Reshaping a nanobody interface on a PqqD family protein

The target is a PqqD family protein from Paenibacillus darwinianus. The site considered here is largely helical, with an alanine-rich hydrophobic surface, two acidic side chains beside it, and loops at its margins.

Target sequence: MQAKYVLNIGPASYKMNRKMIDKERQQMSSLSLLSIPAKAAAVRSQSMPPDMILLNLNSGYYYSTNPVGAAVWACCDGLQSVRAIISEVAAAFGVPAEEVQGDILDFLTDMAGEGLLRV

Starting nanobody sequence: QVQLVETGGGSVQAGDSLTLSCAASERIPRIFRLGWYRQVPGKEREPVAALSVFTGRTNYADSVEGRFTISRDNAKNTMYLRMSSLKPEDTAVYYCAAPVLDEYGVLYDYWGQGTQVTVSS

Structures and outcomes are computed rather than measured, with each ranking reflecting how a model rates a variant's predicted interface. Residues are numbered sequentially along each chain, without an antibody numbering scheme. Every step mutates the best design so far, called the template, and is compared with it.

In the starting complex, binder F32 in CDR1 lies among target A71, A74, C75, E88 and A92, while its neighbour R33 forms salt bridges with target D77 and E88. In CDR2, S52 hydrogen bonds to target E88 and F54 covers target A91 and A92. CDR3 adds nonpolar contacts through P99, L101, V106 and L107.

The first step pairs R57Y in CDR2 with L101F in CDR3, and the variant ranks about level with the template. Tyrosine gives up the arginine's contact with target A84. Phenylalanine keeps the leucine's contact with target F93 and extends to A71 and A92, while binder Y108 reaches target S47. The gains and the loss may cancel, or may each matter little. Neither mutation is kept.

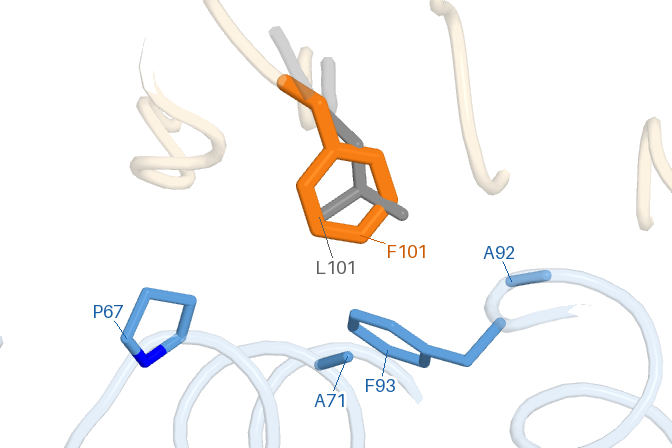
Binder mutation L101F beside target P67, A71, A92 and F93, with the old side chain gray, the new one orange and target residues blue. Throughout, dashed lines are the polar contacts of just the one model drawn; a bond that most other predictions lack is treated as absent in the text.

F32E, in CDR1, ranks far lower. Of the hydrophobic patch that the ring covered, glutamate touches only target A71, and its negative charge sits close to target E88. Binder R33 also loses its salt bridge to that residue. New hydrogen bonds from CDR2 do not compensate, probably because an acid is costly to bury against nonpolar surface and next to another acid.

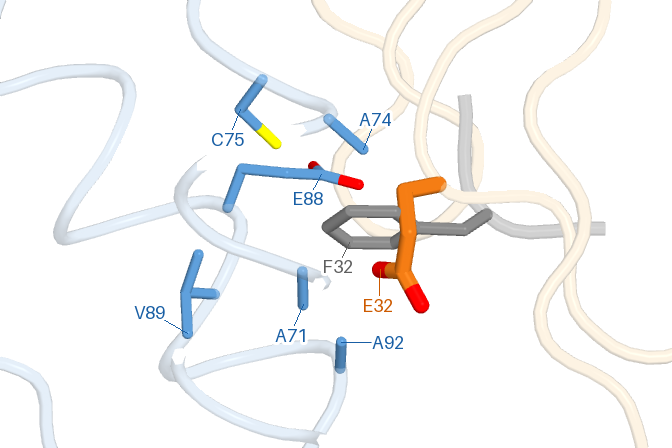
Binder mutation F32E among target A71, A74, C75, E88 and A92.

With V106I in CDR3, the ranking is essentially unchanged and the template stands. Isoleucine rests against target P49 and P50 just as valine does, so the extra carbon appears to find nothing further to cover.

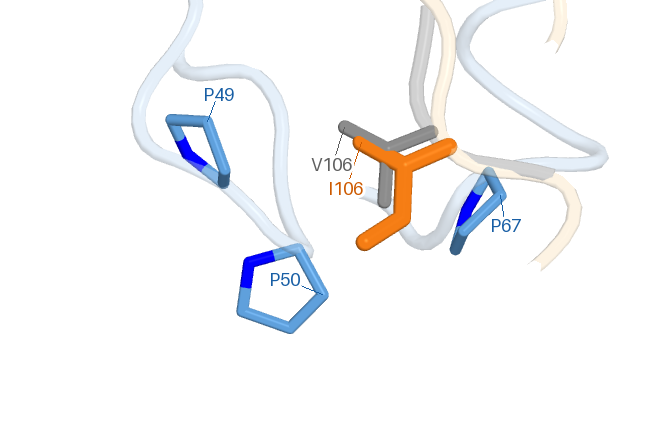
Binder mutation V106I near target P49, P50 and P67.

F32Y adds only a hydroxyl to the CDR1 ring, and it ranks lower. Tyrosine retains target A71 and A92 and gains F93, but leaves A74, C75 and E88. Target E88 in turn trades its bonds with the side chains of binder R33 and S52 for hydrogen bonds to the CDR2 backbone. The rearrangement suggests that this patch has little room for a longer ring with a polar tip, and phenylalanine stays.

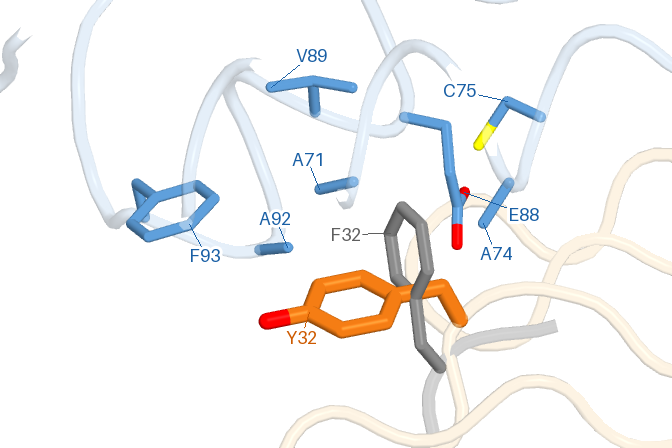
Binder mutation F32Y with target A71, A74, C75, E88, A92 and F93.

Combining L101F and L107K in CDR3 sends the design far down the ranking. Binder L107 lay against target A70 and A74, whereas lysine meets target M52 and comes near the like charge of target K39. Binder F101 now lies on target A70 and A71 instead of F93. Since L101F was tolerated in the first step, the lysine is the likelier cause, although this pair does not isolate it.

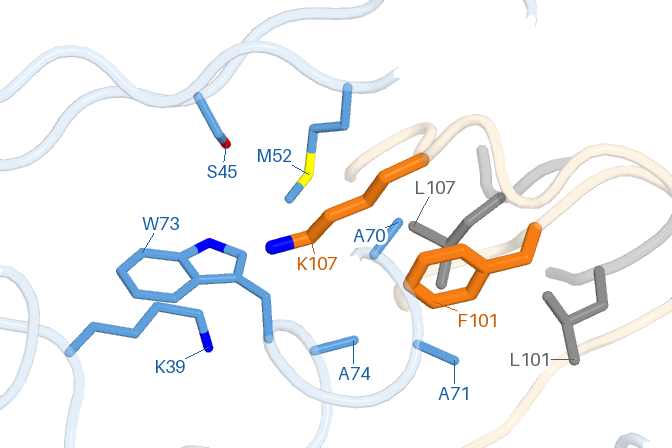
Binder mutations L107K and L101F near target K39, M52, A70, A71 and A74.

A50P, in CDR2, ranks about the same as the template. Alanine only grazes target D77 and L79, and proline makes fuller contact with L79. Binder R33 meanwhile exchanges target Q80 for A74. The ring seems to fit without offering an advantage, and it is not retained.

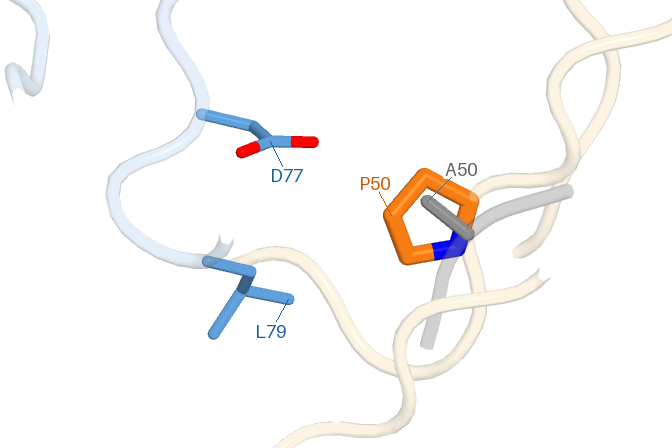
Binder mutation A50P beside target D77 and L79.

The next step places two aromatics in CDR1, R30W and R33F, and ranks far lower. Tryptophan turns a marginal approach to target A92 into contact with both A92 and F93. Phenylalanine touches target C75 and D77 but cannot reproduce the salt bridges to D77 and E88. Leaving these acids without their positive partner plausibly outweighs the added hydrophobic contact, though the tryptophan may share the blame.

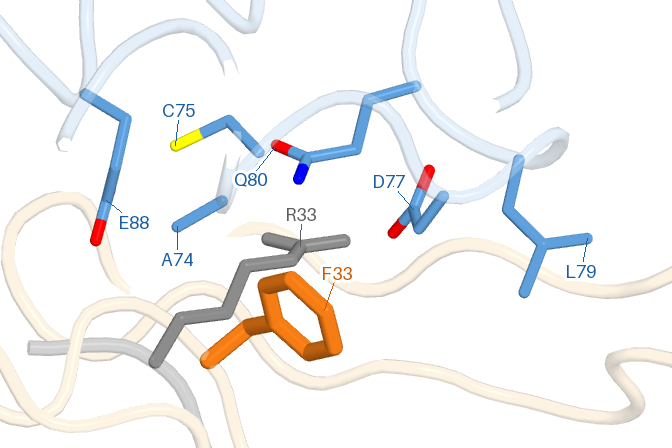
Binder mutation R33F with target C75, D77, Q80 and E88.

For T55P in CDR2, the result is a lower rank. Threonine leans against target E88, while proline makes no consistent contact, and the adjacent binder F54 loses target A92. Proline restricts the backbone and removes an amide hydrogen, so it may distort the loop that presents F54.

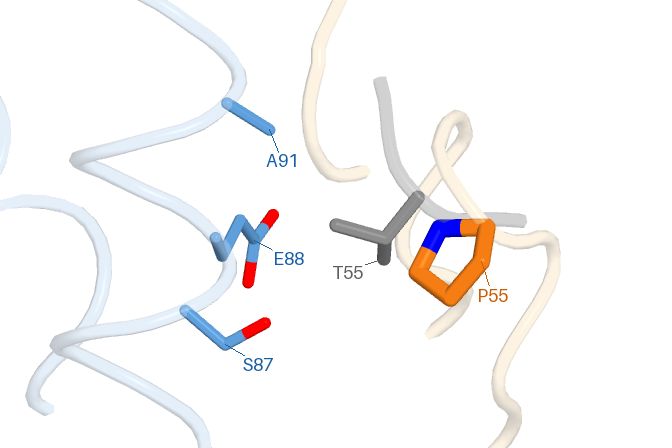
Binder mutation T55P near target S87, E88 and A91.

S52A, also in CDR2, ranks higher and becomes the template. Alanine stays against target E88 but gives up the serine's hydrogen bond to it. Binder R33 also loses target Q80, and framework E44 loses its salt bridge to target R118. These losses do not explain the gain. One possibility is that target E88, already paired with binder R33, benefits too little from a hydroxyl to repay the cost of stripping water from it.

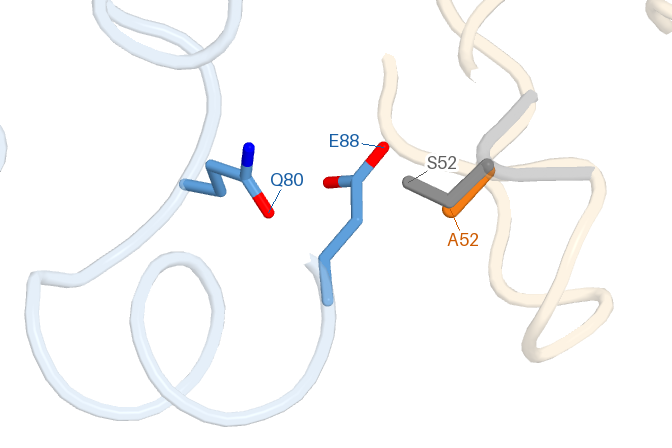
Binder mutation S52A beside target Q80 and E88.

On this template, G105Y in CDR3 leaves the ranking about where it was. Glycine scarcely reaches target P67 and F93, and tyrosine makes direct contact with F93. Added aromatic contact here is apparently not enough to help, and glycine remains.

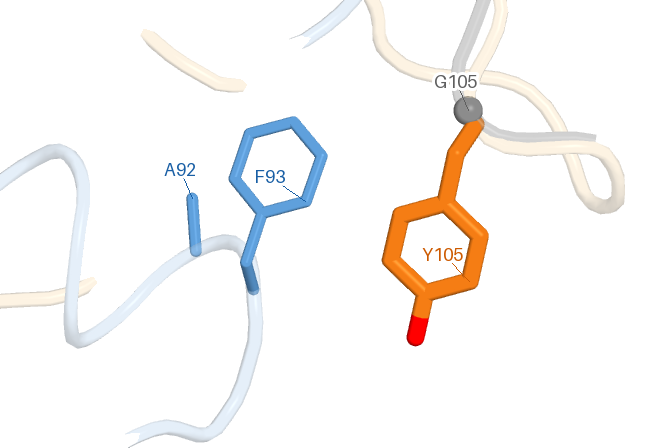
Binder mutation G105Y near target A92 and F93.

Together, T55V in CDR2 and P99R in CDR3 rank higher, and both join S52A in the template. Valine, like the similarly shaped threonine in the preceding template, only brushes target S87, E88 and A91. Arginine keeps the proline's contact with target A74, despite approaching the positive charge of target K39. Elsewhere, binder P47 gains target D77 and binder L101 gains target A92, while binder L107 loses target A71. A small reseating of the nanobody may be responsible, but the contacts give no clear explanation and neither mutation can be credited alone.

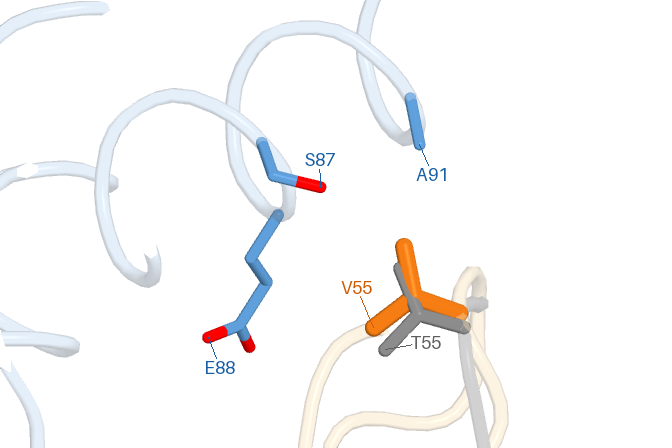
Binder mutation T55V near target S87, E88 and A91.

A50R in CDR2, made with L107I in CDR3, ranks far lower. The model can no longer place the nanobody reliably, so there are no new contacts to interpret. In the template, binder A50 sits at the edge of target D77 and L79, and binder L107 lies on target A70. Arginine may be too bulky despite the nearby acid, or isoleucine's branching close to the backbone may fit poorly.

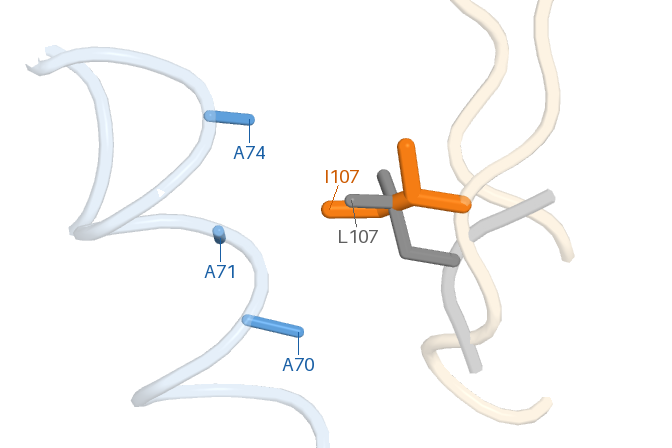
Binder mutation L107I with target A70, A71 and A74.

The pairing of F32R in CDR1 with G105S in CDR3 also falls far below the template, and its binding geometry is uncertain. Binder G105 had little contact and tolerated tyrosine, whereas binder F32 covered target A71, C75, E88 and A92. Loss of the ring is therefore the more probable cause, consistent with both earlier replacements of F32.

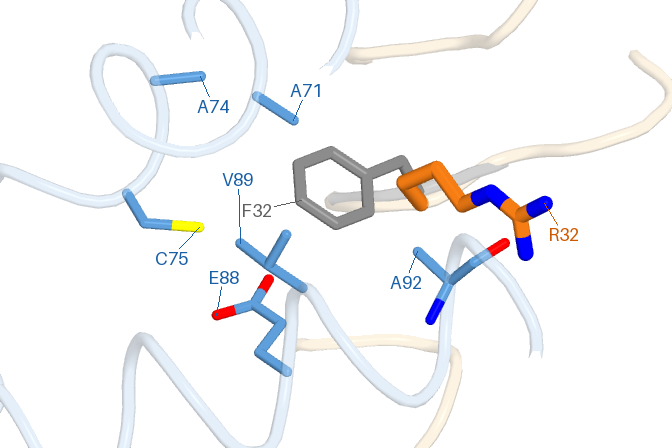
Binder mutation F32R, laid onto the earlier design's pose, among target A71, A74, C75, E88 and A92.

V55R in CDR2 and L107V in CDR3 give a much lower rank, again without a dependable model of the complex. Arginine puts a long, charged side chain where valine skimmed target S87, E88 and A91, and shortening binder L107 may withdraw it from target A70. Either could be harmful. The repeated large drops in variants lacking L107 point to the leucine, but each includes a second mutation.

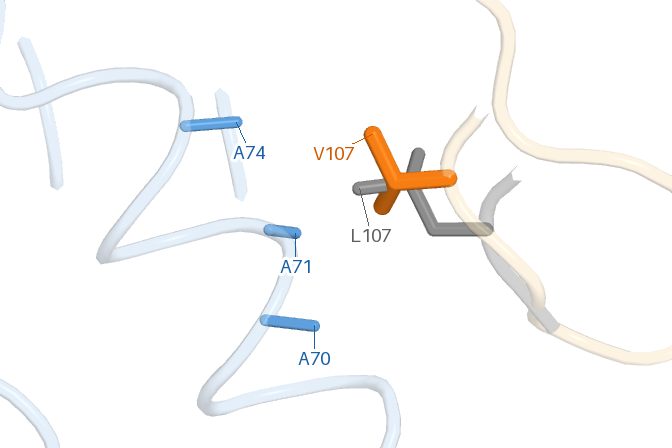
Binder mutation L107V beside target A70, A71 and A74.

When F54S and R57I are combined in CDR2, the design ranks far lower. Serine still touches target A91 and A92 and adds a hydrogen bond to the backbone of target E88. Isoleucine loses the arginine's contact with target A84, including a hydrogen bond to its backbone. Because R57 was replaced without a net penalty in the first step, albeit on another template, the missing ring is the stronger suspect. A serine can touch the same residues while burying much less surface.

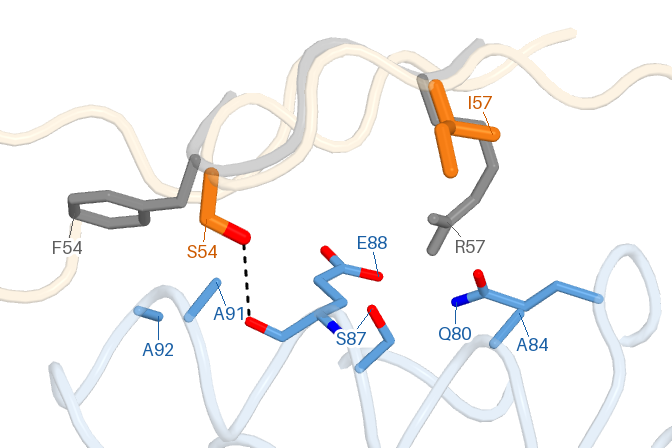
Binder mutations F54S and R57I with target A84, S87, E88, A91 and A92.

R33N in CDR1, together with Y108R in CDR3, ranks lower. The short, neutral asparagine hardly reaches target E88, forfeiting both salt bridges and the contact with target C75. Arginine at 108 loses the tyrosine's contact with target P49, and binder L101 comes away from target A92 and F93. Lost charge pairing probably contributes, though it cannot be separated from the losses in CDR3.

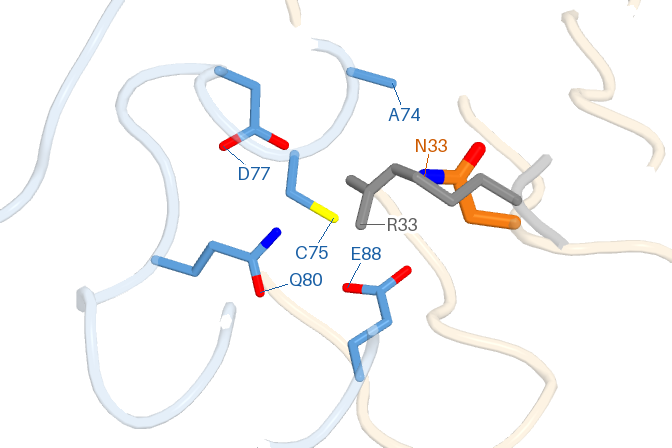
Binder mutation R33N near target C75, D77, Q80 and E88.

The best design overall carries S52A, T55V and P99R. It ranks higher than the starting nanobody, and its interface is predicted with confidence.

Final nanobody sequence: QVQLVETGGGSVQAGDSLTLSCAASERIPRIFRLGWYRQVPGKEREPVAALAVFVGRTNYADSVEGRFTISRDNAKNTMYLRMSSLKPEDTAVYYCAARVLDEYGVLYDYWGQGTQVTVSS

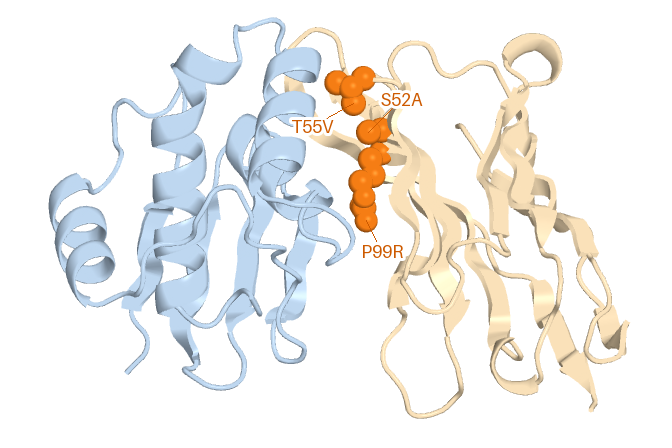
The whole final complex, with the target pale blue, the binder pale orange and the side chains changed by S52A, T55V and P99R as orange spheres.

Against this target, the predictions favor a binder that covers the alanine-rich helices with well-fitted hydrophobic side chains and supplies a positive partner for the adjoining acids. The clearest preference is phenylalanine at binder position 32, where even tyrosine ranks lower. Paired mutations suggest that the interface also rests on arginine at 33 for target D77 and E88, phenylalanine at 54 for target A91 and A92, and leucine at 107 for target A70. Around these, the predictions prefer alanine to serine at 52, and favor valine at 55 in combination with arginine at 99.

Extra bulk at binder positions 101, 105 and 106 brings no evident gain. The changes to avoid are charge or added polarity at 32, proline at 55 and, less certainly, neutral residues at 33, a small polar residue at 54, arginine at 50 or 55, and replacement of L107. Predicted binding here appears to depend more on the fit of a few central side chains than on adding contacts around them.